Mutating a minibinder against a radical SAM protein

The target was a radical SAM core domain-containing protein from a Patescibacteria bacterium.

Target sequence: MKGETINVKNHANAIRILKKQGIEPSASFIIGSPTETRADILRTLKFIKKSQLRGFDIYVLTPLPGTPVWEYAKSRGLVSDQMDWSRLDVDFYQNHDRAVILSEELNRGDIYKLFLKFKREQKRRLAMYFIKNPLKISKYLIGVMERLMSN

Starting binder: MKVKIDGDFVIVTDDDGRVKIFNLSGPLSAVIPRIDDKLVFLYRDKDGRVRVKVAKPEDKYKAFREIAEENR

Structure prediction before any mutation:
């Protein structure tokens, strides 16, 4: 199921519809599904690189107690009801060295290296956006300052 | 934030008006983005329905327990 390019096509359709309505969305992608191969993940990155997306987010699939993904992980011996739930941390950049990885093909180090490729592309797109739209940098910084001052 | 479920998609509009699209079409879909300093649990439940739960970061493990109990 996951590891096919269908998620990418469905994202493209949803983005097109919203853009026609004047909305500029960011798409969020999930990698590290059980049957997803390295080639599948790189195909997703290639789609992103060829896309008109202004921004995107990237996440790594993590098991969540009480869901089908948890039962899959238990059947693989990757989780237990007695395990340390701190390994289910939601910030993969911070938790990459101990996170539970559900990929059948790729180990934790492989997933992290691929994740970093997406993060670099994310940073590249943000930088290109501000180079082409220098006034948007001021609005971005003003928004950050307003959030810091609005407590 | 505003959260809308539309079929396999979850559409989240944060407090800054930014729109984020999550595709949960896979049967094992589960992701926990941080949006507006909250954890947003997006997942497929045991019946295959797309679900959303929002929790403060300090309540992360409480939310894990609640999701587990709701899907027994």

Nothing was measured in a laboratory: every structure and every effect was a computational prediction.

The first mutant combined L28I and K46A, and the modelled interaction got weaker. In a binder loop, I28 met the same target residues as the leucine had: P34, P68, V69 and Y72. Binder position 46 only grazed target P68 before and after. Neither site explained the decline, though elsewhere binder I67 lost its contact with target L64.

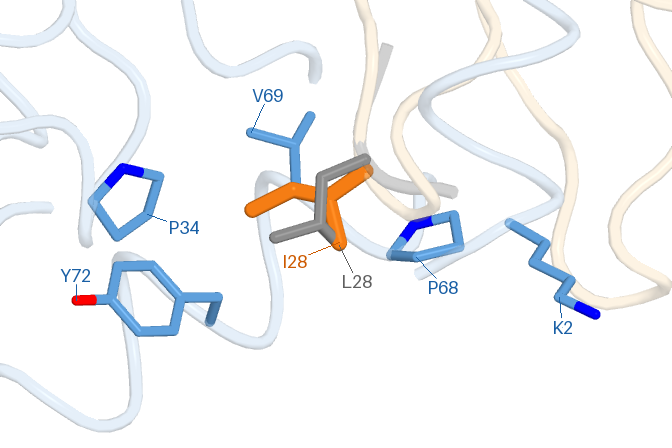
L28I beside target P34, P68, V69 and Y72, with the old side chain gray, the new one orange and target residues blue. The close-ups each come from a single predicted structure, whose polar contacts are dashed; a bond that most other predictions lack is treated as absent in the text.

With K46F and F64L, the binder was predicted to bind more tightly than the starting design. Where the loop lysine had hardly reached target P68, F46 lay against target G66, T67, P68 and E71, suggesting that a broad ring suited this surface. In the binder's helix, the smaller leucine kept target W85 and L88 but gave up target L64 and P65. Binder A30 also gained a backbone hydrogen bond to target T62. Both mutations were carried forward.

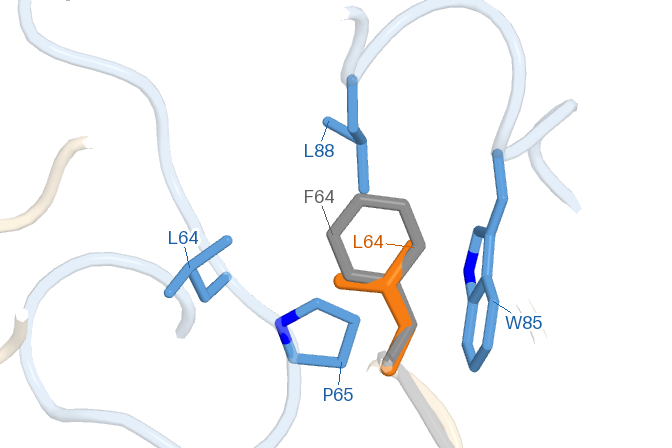
Binder F64L among target L64, P65, W85 and L88.

A30I with D45W made the modelled interaction much weaker. Binder I30 reached target V69 but lost the backbone hydrogen bond to target T62, perhaps because a branched side chain fitted the loop poorly. Binder W45 settled against target G66 and T67, while binder N71 lost its hydrogen bond to that glycine. The added bulk apparently did not repay the lost bonds.

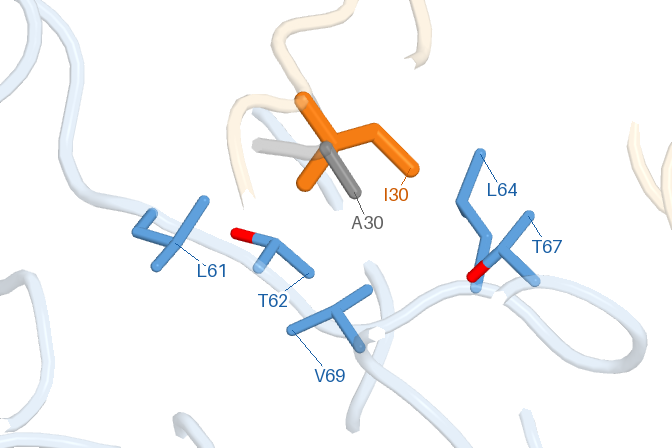
A30I near target T62, L64 and V69.

P33G and K60I together were predicted to be very harmful. Binder P33 had rested against target Y59, and binder K60 had hydrogen-bonded to the backbone of target L88. Glycine makes a loop more flexible, and an isoleucine side chain cannot donate a hydrogen bond. Either could have mattered, but the mutant could not be placed reliably on the target.

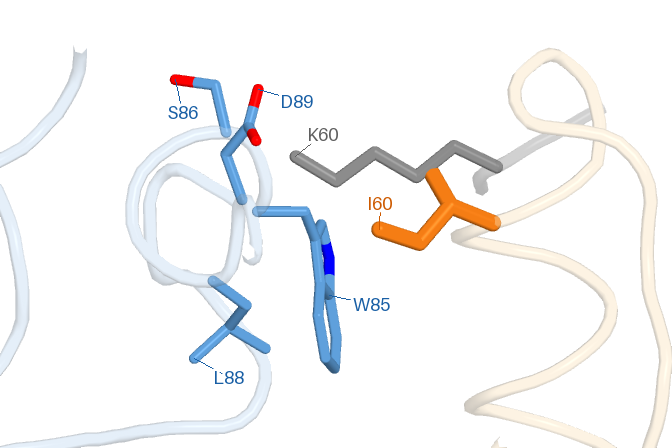
K60I with target W85, S86, L88 and D89.

The pair D8E and R65K left predicted binding about the same and was not kept. Binder E8 just reached target N10, where the aspartate had no lasting contact, and binder K65 leaned on target W85 more than the arginine had. Both mutations preserved charge at lightly engaged positions, which may be why they were tolerated.

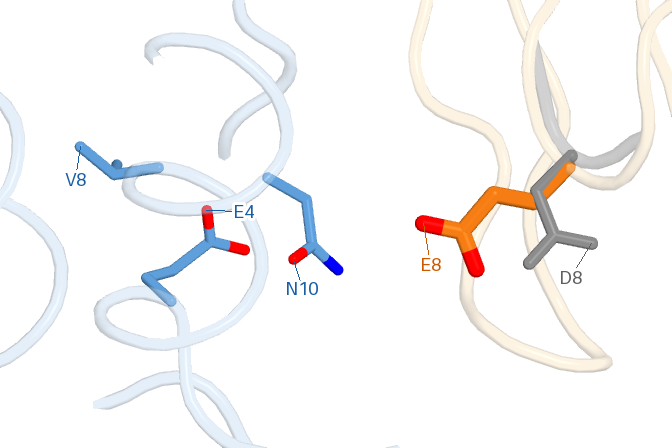
D8E near target E4, V8 and N10.

A mutant carrying F46N and L64M was predicted to bind more weakly. The small, polar N46 of the binder only skimmed target G66, T67 and P68, which the ring had covered. Binder M64 added a contact with target L64, but binder A30 and I32 lost theirs with that residue, and the bond to target T62 disappeared. Losing the ring was a plausible cause, though the methionine could have contributed.

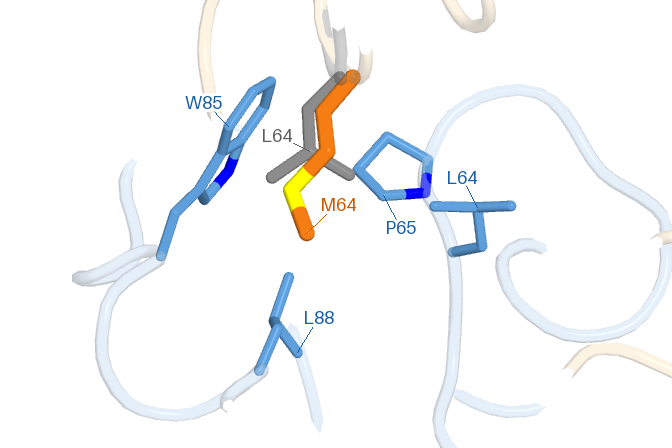
Binder L64M among target L64, P65, W85 and L88.

With D8H and Y43V, the modelled interaction weakened. Binder position 8 had no steady partner either way. On the binder's fourth strand, V43 still touched target L64 and T67, but valine offers less surface than tyrosine and probably filled the space less well. Farther away, binder F9 and I21 lost their contacts with target H11.

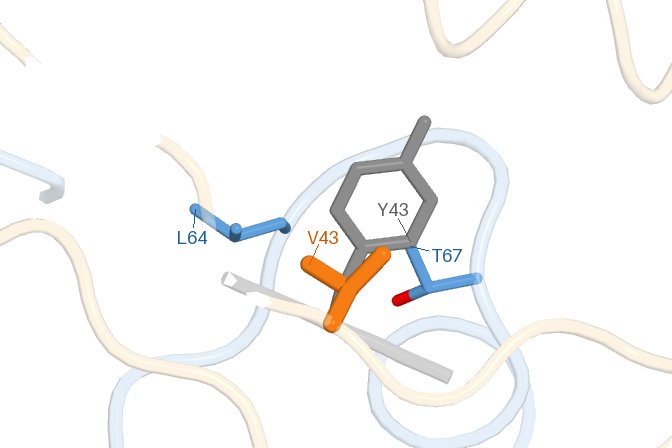
Y43V against target L64 and T67.

Changing two loop neighbours, I32L and P33E, was predicted to be harmful. Binder I32 had touched target T62, L64 and V90; the leucine kept only V90 of these and added target D89. Binder E33 stayed against target Y59 and hydrogen-bonded to it, but brought a negative charge close to target D57. Repulsion and the shifted packing may have outweighed the new bond.

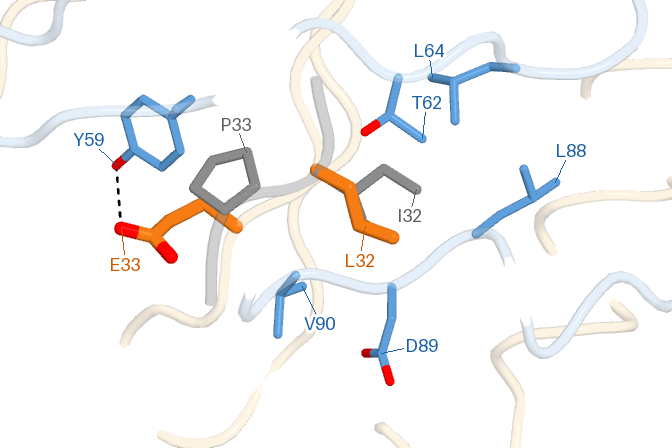
I32L and P33E with target Y59, T62, L64, D89 and V90.

D8V with L64D lowered the predicted affinity. Binder position 8 again made no lasting contact. In the binder's helix, aspartate lost the leucine's contacts with target W85 and L88, as might be expected of a short, charged side chain facing hydrophobic ones. Hydrogen bonds to target H11 and T62 went too.

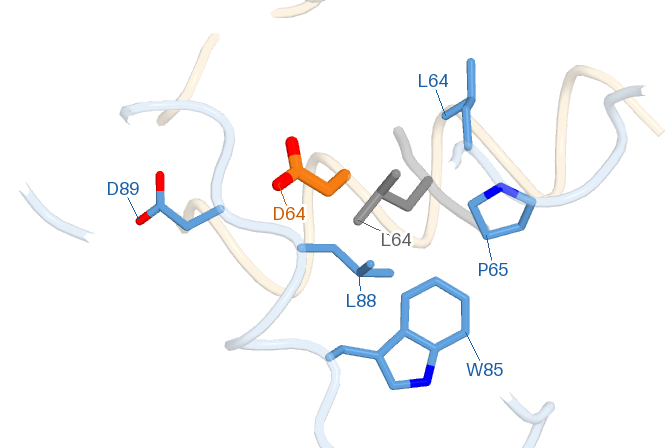
Binder L64D near target P65, W85, L88 and D89.

Next came Y43E and R65Q, and the modelled interaction became far weaker. Binder E43 remained against target L64 and T67, and binder Q65 rested on target W85, while binder I21 lost a hydrogen bond to target H11 and contact with target I15. Placing a carboxylate beside a leucine was probably costly. Both replacements of binder Y43 had now fared poorly, although neither was tested alone.

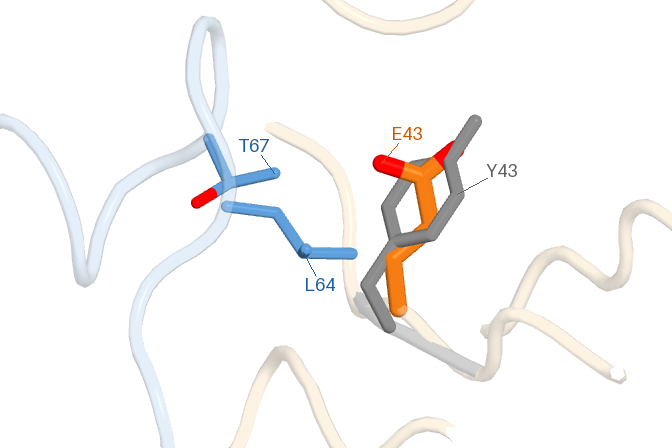
Y43E against target L64 and T67.

L39K and R44K, both on the fourth strand, were predicted to be helpful. Binder L39 had touched target V90, whereas K39 formed a salt bridge with target D89. Binder I32 likewise shifted from target V90 to D89. Binder position 44 only brushed target T67 and P68 with either side chain, so the new charge pair seemed the likelier source of the gain. This mutant became the best design so far.

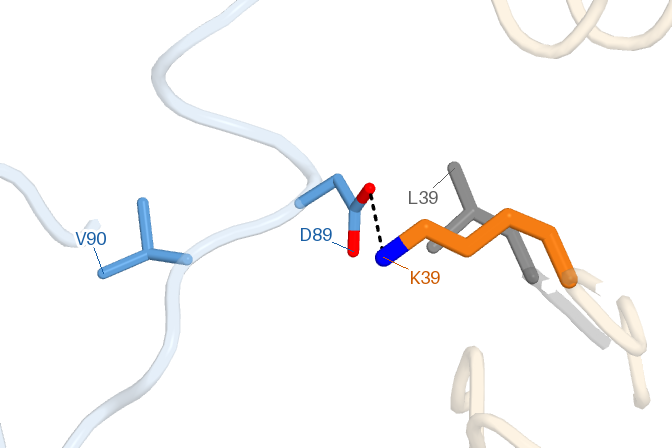
L39K beside target D89 and V90.

Adding F22Y and I67T to that design sharply weakened predicted binding. Binder F22 had sat against target S28 and Y59, while binder I67 had lightly touched target P65, G66 and T67. No dependable bound arrangement emerged for the mutant. There may have been no room for the tyrosine hydroxyl, or threonine may have unsettled the binder's helix.

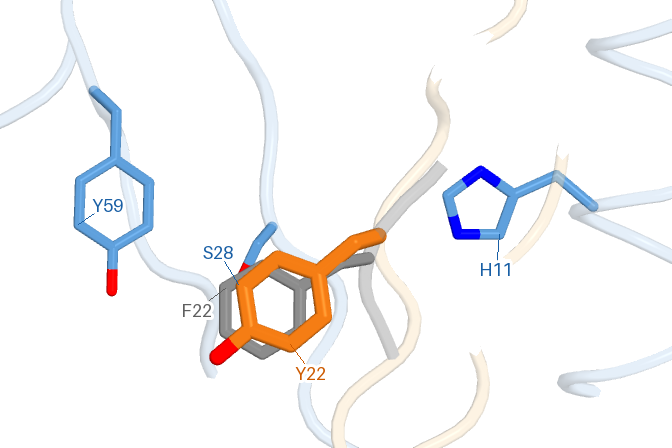
F22Y with target H11, S28 and Y59.

The N23D and F46K mutant was expected to bind more weakly. Binder N23, on the third strand, had hydrogen-bonded to target N7 and touched target H11; aspartate did neither, and binder S25 also lost its bond to target N7. Returning lysine to binder position 46 left only a glancing contact with target P68, again consistent with a preference for the ring.

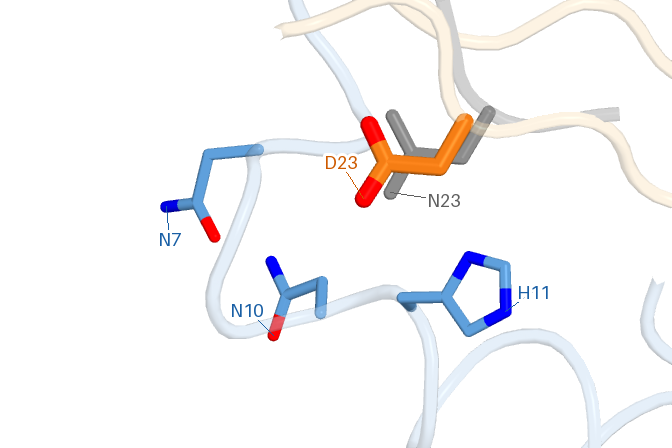
N23D near target N7, N10 and H11.

F9W paired with K44L brought a large drop in predicted binding. On the binder's second strand, F9 had lain against target N10 and H11, while binder K44 had scarcely reached target T67 and P68. Tryptophan may have been too bulky beside that target helix, but the mutant's placement was too uncertain to show a cause.

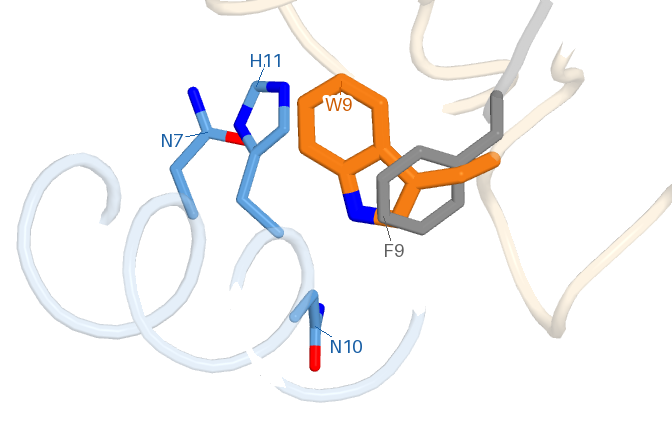
F9W, laid onto the earlier design's pose, near target N7, N10 and H11.

With N23V and L28Y, the modelled interaction got stronger. Binder V23 kept the packing against target N7 and H11, although the hydrogen bonds from binder positions 23 and 25 to target N7 were lost. Those bonds were apparently dispensable in this setting. Binder Y28 met target P34, P68, V69 and Y72, as leucine had, and its ring may have fitted the prolines and tyrosine better. Both mutations joined the best design so far.

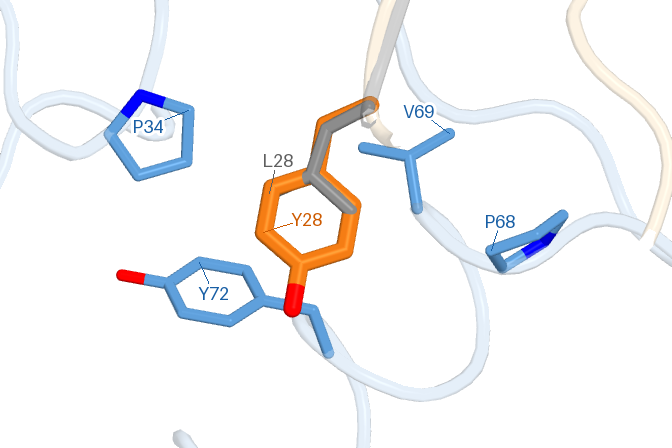
L28Y among target P34, P68, V69 and Y72.

F9N and K20H were predicted to be harmless, but offered no gain and were not kept. Binder N9 gave up the ring's contact with target N10, and position 20, on the binder's third strand, only skimmed target S26, S28 and D57 with either side chain. The phenylalanine seemed to contribute little in this design.

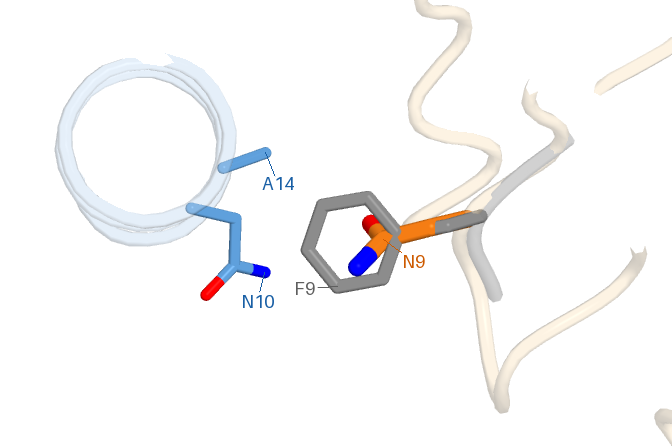
F9N near target N10 and A14.

A mutant with R18H and K20M, both on the third strand, was predicted to bind far more weakly. Histidine removed a positive charge from beside target R54 but found no lasting partner. Binder M20 still grazed target S26, though no longer S28 or D57. Losing the lysine's charge was an incomplete explanation, since K20H had been tolerated, and the contacts did not account for so large a decline.

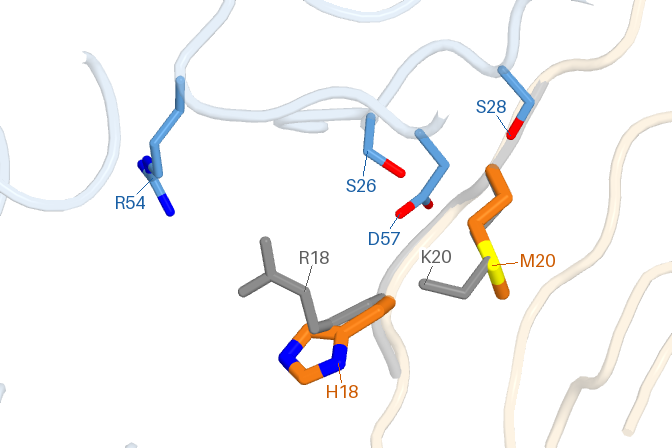
K20M and R18H with target S26, S28, R54 and D57.

F9L with R18W left the modelled interaction essentially unchanged, and neither was retained. Binder L9 touched target A14 instead of N10, and binder W18 lay against target R54, replacing a meeting of like charges. Meanwhile binder I21 traded target L18 and P25 for A27. Gains and losses may have cancelled.

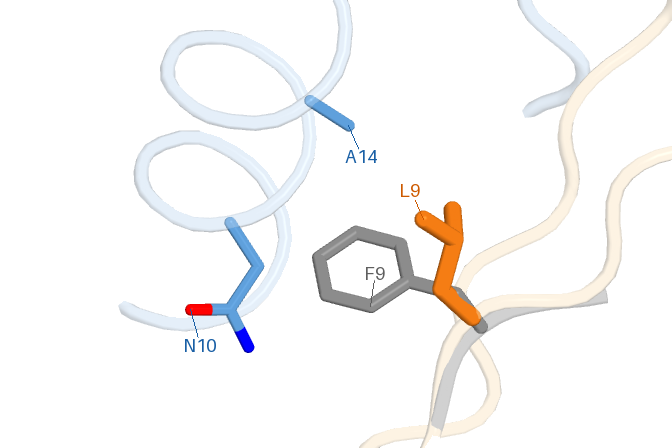
F9L near target N10 and A14.

The best design overall carried N23V, L28Y, L39K, R44K, K46F and F64L. Its interface was modelled with confidence, and it was predicted to bind far more tightly than the starting binder.

Final binder: MKVKIDGDFVIVTDDDGRVKIFVLSGPYSAVIPRIDDKKVFLYKDFDGRVRVKVAKPEDKYKALREIAEENR

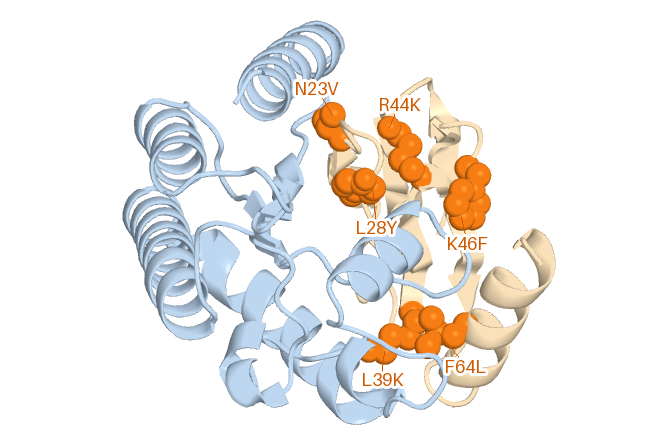
The final complex, with the target pale blue, the binder pale orange and the side chains that differ from the start as orange spheres.

Against this target, the predictions favored a binder anchored by backbone hydrogen bonds, from binder V19 and I21 to the target strand at S26 and S28, and from binder A30 to target T62. Around these they favored aromatic side chains: binder F46 over target G66 to P68 and E71, binder Y28 among target P34, P68, V69 and Y72, binder Y43 against target L64 and T67, and binder F22 against target S28 and Y59. Nonpolar binder V23, I32, P33 and L64 supplied further packing, the last against target W85, while binder K39 and K60 paired with target D89. Because every mutation was tested with a partner, these individual preferences remained inferences.

The predictions disfavored mutants with acidic residues at binder positions 23, 33, 43 or 64, those that removed the ring at 43 or 46, and the one that added bulk at 30 and 45. Binder position 9 accepted smaller side chains, but tryptophan there was suspect, as were tyrosine at 22, glycine at 33 and loss of the lysine at 60.